The starting design is a 123-residue nanobody that sits against a helical surface of its target, a MazG-like nucleotide pyrophosphohydrolase family protein from Bacillaceae. All structures and binding outcomes here are computed rather than measured.

Target sequence: MSDKNIVTETQESFYIYIERVARGAMNIAEKIREEQVGEAMNMIADFSEGVMWISQVIELMKNQNYKIDIDPTKLNEFLSEINEGLEREDYVIVADLFEYEIHPFFKQSQGERFIFEG

Starting design: DVQLVESGGGLVQPGGSLRLSCAASGFTFSPLRMSWFRQAPGKEREFIGAINQLTGLRYYADSEKGRFTISRDNSKNTLYLQMNSLRPEDTAVYYCAATYGYDVDKAEKVDYWGQGTLVTVSS

Predicted starting complex, target first:
Amino acid sequence: MSDKNIVTETQESFYIYIERVARGAMNIAEKIREEQVGEAMNMIADFSEGVMWISQVIELMKNQNYKIDIDPTKLNEFLSEINEGLEREDYVIVADLFEYEIHPFFKQSQGERFIFEG
Amino acid sequence: DVQLVESGGGLVQPGGSLRLSCAASGFTFSPLRMSWFRQAPGKEREFIGAINQLTGLRYYADSEKGRFTISRDNSKNTLYLQMNSLRPEDTAVYYCAATYGYDVDKAEKVDYWGQGTLVTVSS
């Protein structure tokens, strides 16, 4: 399998996943507010894994001279803020983070595409 | 290209056991989640269960809790469904599914389906 086939397939997976993360963020906020904390924690763990994958893809594509207008440092900030809220058991803050910061970030990101700049 | 191939289906007597396998390929760097569904004749596809790769936490539809066990061998990218104490109403085509995101228990949100493997529970 050529490197270009892998690059294209990874980019296509990335675009699909960005759309799903945006919806996932709102679903997580809703579960927290409905006091379904156990289910919400499972969804947050899935979100964290997905965000790490998103960050890895952005960096790998950069090494292939592809650029996307999505700031991966913002993703690390989200993970840190989530962890702080969970450690304090401040579920209101965590739900607000997902609804008012994380969801809009990924909603805005849905239109972004990798552009070759080499 | 993502491909899911189920195996292990067949005819089994009530009270018996069966282990299904789902070999996954075509995604080595992807955030897909894996799950099992089934479809009995004349019914919609029904969620059985899934496994969270990050935490290892397994979750199951309420109706299937206790008789079915989901496991995964990450080194072989293979999902398993161990079914015990089988009953005639477990007769169905069993599907492996892969989904981007968090709605793994919703058939309409599934991104990739396997071909299915038939399980028949009959005397």

Numbering runs sequentially along each chain, without an antibody scheme. In CDR1, Phe29 and Pro31 meet the target around Trp53, while Arg33 forms salt bridges with target Asp46 and Glu49. Asn52, Leu54 and Leu57 of CDR2 lie along the target stretch from Asn42 to Glu49. In CDR3, Tyr100 covers the target helix from Ser13 to Arg20, Tyr102 reaches target Gly24 and Phe47, and Asp111 pairs with target Arg20. This is the first reference, and each design is made from and compared with the reference of the moment.

With R33S and N52D together, predicted binding is weaker, and neither is kept. In the reference, binder Arg33 pairs with target Asp46 and Glu49, and binder Asn52 hydrogen-bonds to Asp46 and the Asn42 backbone. The variant has no reliable pose, but removing a positive charge and adding a negative one plausibly suits this acidic patch poorly.

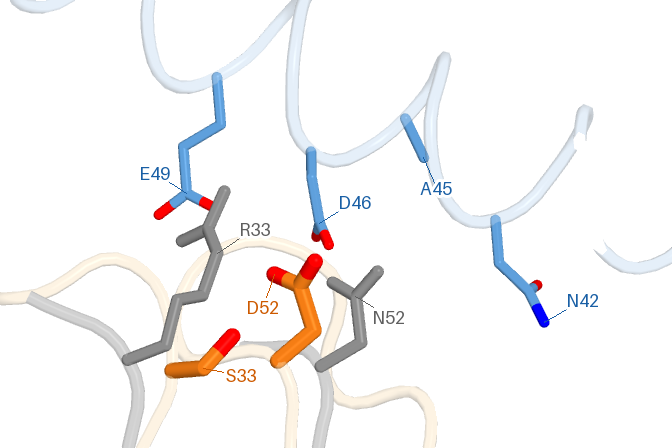
R33S and N52D are laid onto the earlier pose near target Asn42, Asp46 and Glu49, with old side chains gray, new ones orange and target residues blue. Here and below, any dashes link polar atoms that lie close in one sampled model; the discussion ignores those that don't recur across predictions.

P31F gives weaker predicted binding, so the proline stays. Binder Pro31 rests against the rings of target Tyr17 and Trp53. Phenylalanine is larger and frees a backbone that proline restrains, and either could disturb the fit, though the model cannot place this variant with confidence.

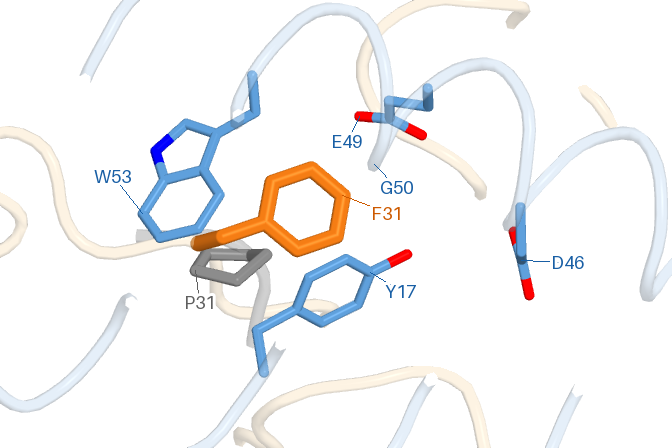
P31F is shown with target Tyr17, Glu49 and Trp53.

Y100P weakens predicted binding and is dropped. Binder Tyr100 lies across target Ser13, Ile16, Tyr17 and Arg20, hydrogen-bonding to Ser13 and, through a backbone bond, to Arg20. The new pose is uncertain, but proline probably covers too little of this helix and may bend CDR3.

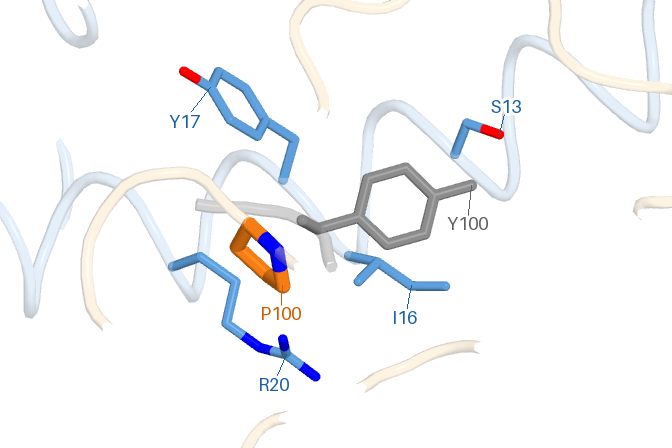
Y100P is laid onto the earlier pose beside target Ser13, Ile16, Tyr17 and Arg20.

L57R makes predicted binding stronger, and this design becomes the reference. Binder Leu57 packs against target Asn42, whereas the arginine only grazes Asn42 and Ala45. Elsewhere, binder Phe29 gains contact with target Gln56, and binder Asp1 no longer sits near the like-charged target Glu9. The local contacts do not explain the gain, although a positive charge may suit the acidic surface nearby.

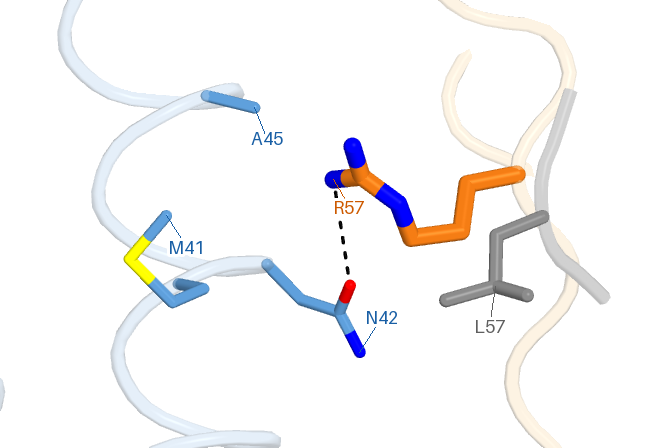
L57R is shown with target Met41, Asn42 and Ala45.

Pairing G101F with D111Q leaves predicted binding far weaker, and the reference stands. Binder Gly101 lightly touches target Tyr17 and Arg20, and binder Asp111 forms a salt bridge with that arginine. A phenyl ring may not fit where glycine sits, and glutamine lacks the charge for the bridge. No dependable pose emerges, and the two effects cannot be separated.

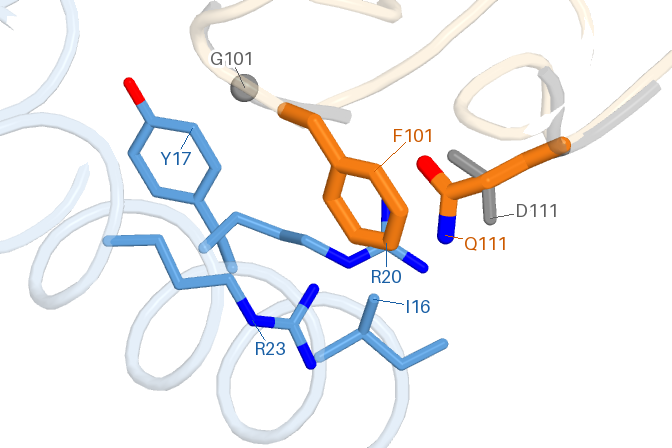
G101F and D111Q are laid onto the earlier pose near target Tyr17, Arg20 and Arg23.

For F29R, predicted binding is far weaker, so phenylalanine is retained. In the reference, binder Phe29 nestles against target Trp53, Gln56, Val57 and Leu60. The arginine's position is unresolved, but a charged group is probably a poor match for this largely nonpolar patch.

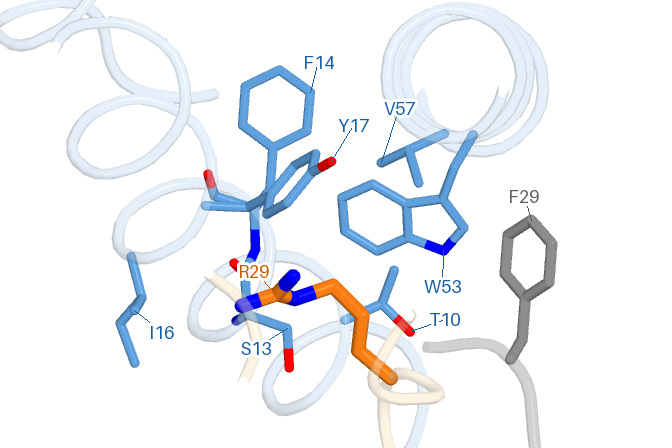
F29R is laid onto the earlier pose near target Thr10, Tyr17, Trp53 and Val57.

The design with Y102D and K109E has stronger predicted binding, and both mutations carry forward. Binder Tyr102 packs against target Gly24, Asp46 and Phe47, while the aspartate only brushes Gly24, Asn27 and Met43. At binder position 109, a lysine close to target Arg23 gives way to a glutamate that pairs with it, and binder Asp103 gains a salt bridge to the same arginine. Better charge matching may outweigh the lost packing, but neither mutation is tested alone.

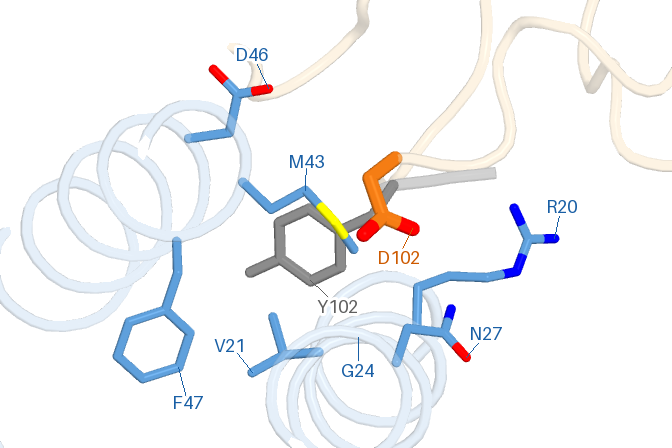
Y102D is shown with target Gly24, Asn27, Met43, Asp46 and Phe47.

After Y100W, predicted binding is about the same, and the reference keeps its tyrosine. Tryptophan still packs against target Ser13 and Ile16, but gives up the tyrosine's hydrogen bonds and its packing with Tyr17 and Arg20. Binder Thr55 meanwhile gains contact with target Asp46 and Glu49. A large aromatic ring may matter more at position 100 than those particular bonds.

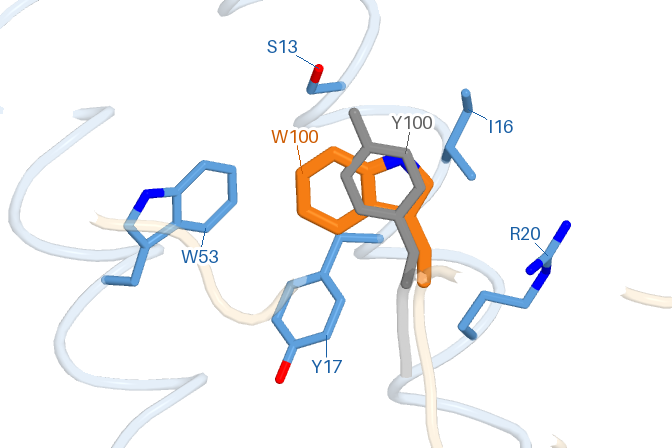
Y100W is shown with target Ser13, Ile16, Tyr17 and Arg20.

Y100A makes predicted binding far weaker and is set aside. A methyl group cannot span target Ser13 to Arg20 as tyrosine does, and the variant finds no convincing pose. Taken with proline and tryptophan, this suggests that the position needs a broad side chain against the helix.

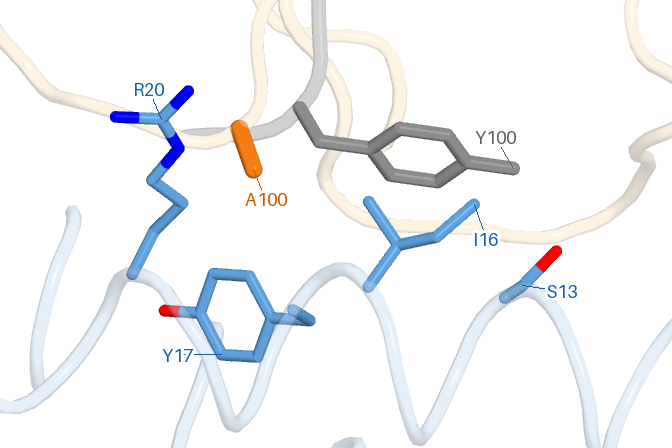
Y100A is shown beside target Ser13, Ile16, Tyr17 and Arg20.

With D105Y, predicted binding is stronger, giving a new reference. Binder Asp105 has no consistent contact with the target, whereas the tyrosine lies against target Glu39, Asn42 and Met43 and hydrogen-bonds to Asn42. Binder Tyr59 also gains packing with Asn42, and binder Asp102 gains a hydrogen bond to target Tyr17. The ring probably helps by extending the interface, while also removing a negative charge near an acidic surface.

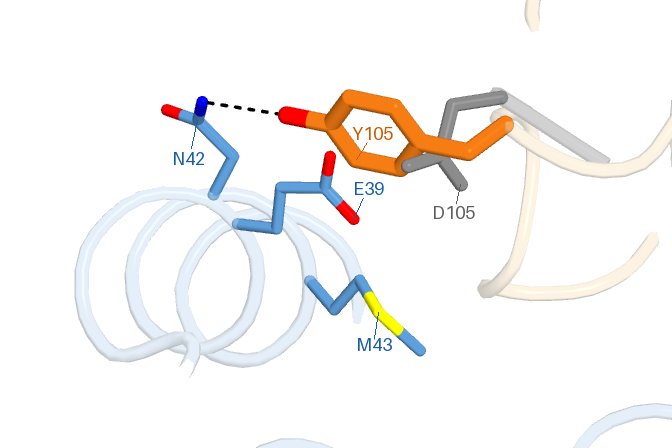
D105Y is shown with target Glu39, Asn42 and Met43, the old binder laid onto the new pose.

Combining F29R and Y105R gives far weaker predicted binding, and both are discarded. In this reference, binder Phe29 contacts target Thr10 and Trp53, and binder Tyr105 covers target Glu39, Asn42 and Met43. Neither arginine can be placed reliably. Since F29R alone is very costly in an earlier design, this result says little about arginine at 105.

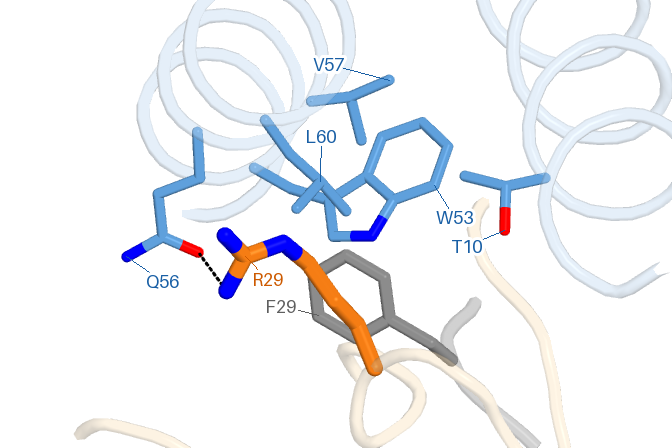
F29R is shown with target Thr10, Trp53, Gln56, Val57 and Leu60.

T55S with Y105T weakens predicted binding, leaving the reference unchanged. Serine keeps the hydrogen bond from binder position 55 to target Glu49 but loses threonine's packing there. Binder Thr105 makes no lasting contact where the tyrosine reaches target Glu39, Asn42 and Met43. Both mutations shorten a side chain and remove packing, so either could contribute.

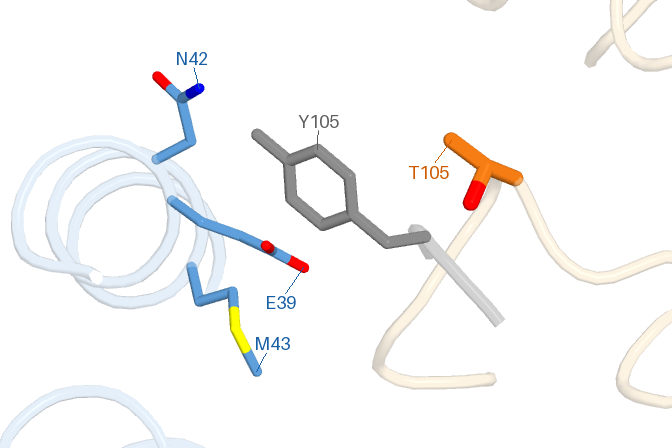
Y105T is shown with target Glu39, Asn42 and Met43.

When D102L and E109G are made together, predicted binding is stronger, and the pair enters the reference. Binder Leu102 gives up the aspartate's hydrogen bond to target Tyr17, keeps its packing with Asp46 and Phe47, and adds Val21 and Gly24. Leucine plausibly suits this partly nonpolar site and avoids placing a negative charge beside target Asp46. Binder Gly109 loses the salt bridge to target Arg23, so that bridge appears dispensable here, although the share of each mutation is unknown.

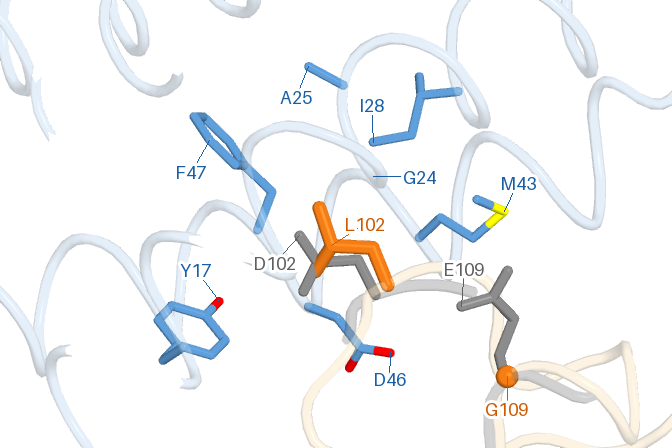
D102L and E109G are shown with target Tyr17, Gly24, Asp46 and Phe47.

T55S alone makes predicted binding far weaker, so threonine stays. Again the hydrogen bond to target Glu49 survives while the packing goes. Binder Arg57 also loses packing with target Ala45 and Glu49, as does binder Tyr59 with target Asp46, and binder Lys106 comes near the like-charged target Lys31. Threonine's methyl group may help seat CDR2 as a whole. The contacts do not make clear why the loss exceeds that of the earlier design pairing T55S with Y105T.

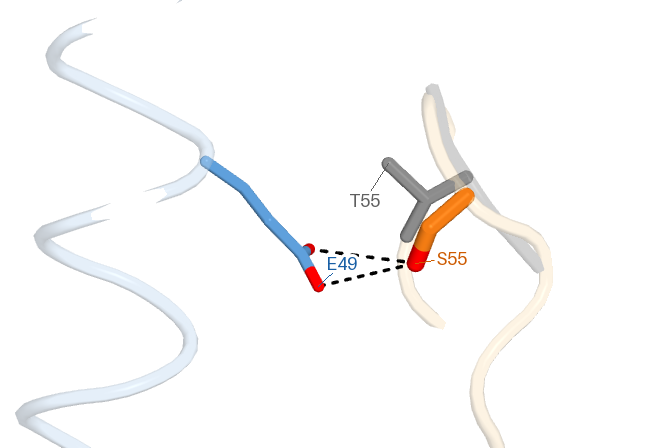
T55S is shown with target Glu49.

In the R57H design, predicted binding is far weaker, and arginine is retained. In this reference, binder Arg57 packs against target Ala45 and Glu49 and forms salt bridges with Asp46 and Glu49. Histidine instead hydrogen-bonds to target Asn42, and binder Thr55 loses its hold on Glu49. Being shorter and mostly neutral, histidine probably lacks the reach and charge to engage the acidic pair.

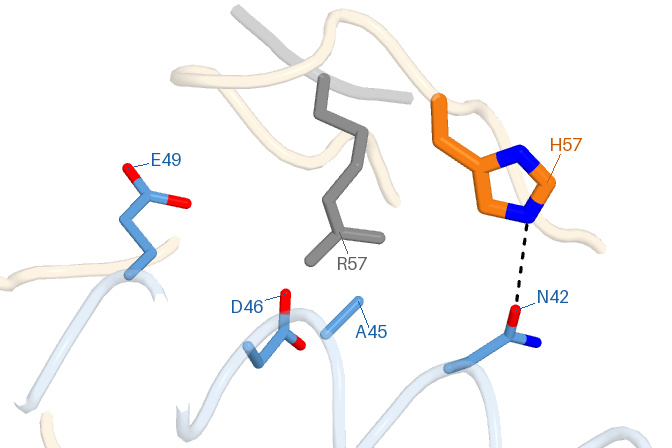
R57H is shown with target Asn42, Ala45, Asp46 and Glu49.

D103G yields weaker predicted binding and is not adopted. Binder Asp103 rests against target Asn27 and Met43 and pairs with Lys31, while glycine offers only a backbone hydrogen bond to target Asp46. Binder Tyr59 also loses its contacts with Asp46. The missing side chain, perhaps together with a looser loop, is the likely cause.

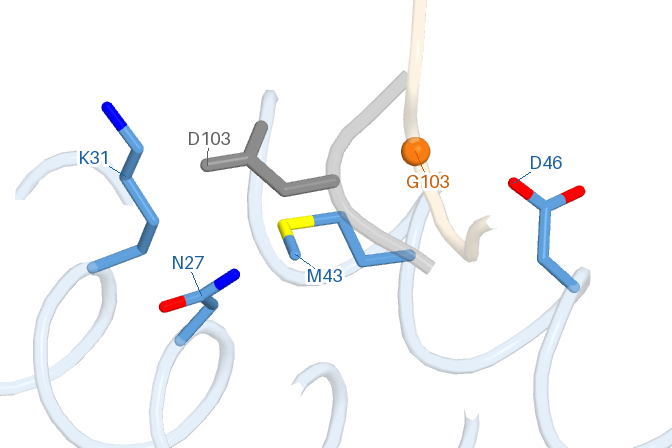
D103G is shown with target Asn27, Lys31, Met43 and Asp46.

The best design overall is the reference produced by D102L and E109G. It differs from the start by L57R, Y102L, D105Y and K109G, its predicted binding is far stronger, and its interface is modelled with confidence.

Final design: DVQLVESGGGLVQPGGSLRLSCAASGFTFSPLRMSWFRQAPGKEREFIGAINQLTGRRYYADSEKGRFTISRDNSKNTLYLQMNSLRPEDTAVYYCAATYGLDVYKAEGVDYWGQGTLVTVSS

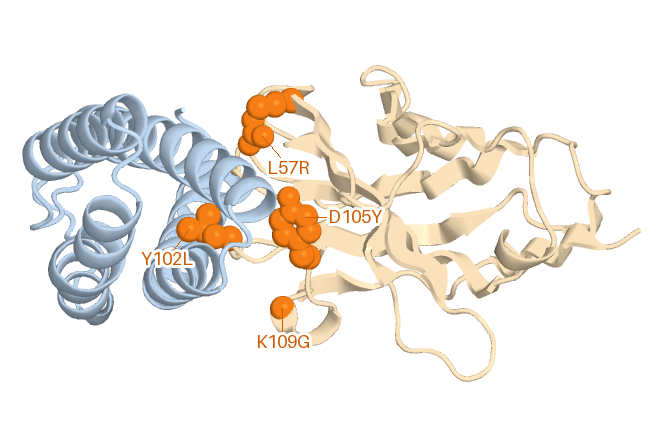
The whole final complex is shown with the target pale blue, the binder pale orange and the side chains that differ from the start as orange spheres.

The predictions favor a binder that meets target Asp46 and Glu49 with positive charge and surrounds them with close packing. Binder Arg33 and Arg57 supply the charge, Tyr59 bonds to the aspartate, and Thr55 gives the glutamate both a hydrogen bond and packing that serine does not reproduce. Around target Trp53, the favored binder residues are Phe29 and the compact Pro31.

In CDR3, the predictions favor a large aromatic at 100, where tyrosine and tryptophan fare alike, and tyrosine at 105. Leucine at 102 and glycine at 109 are supported only as a pair. Binder Asp103 and Asp111 match target Lys31 and Arg20, though position 111 is never changed alone. The changes to avoid, by these predictions, are arginine at 29, a bulky ring at 31, small side chains at 100, trimming positions 55 or 103, and removing positive charge opposite the target's acidic pair.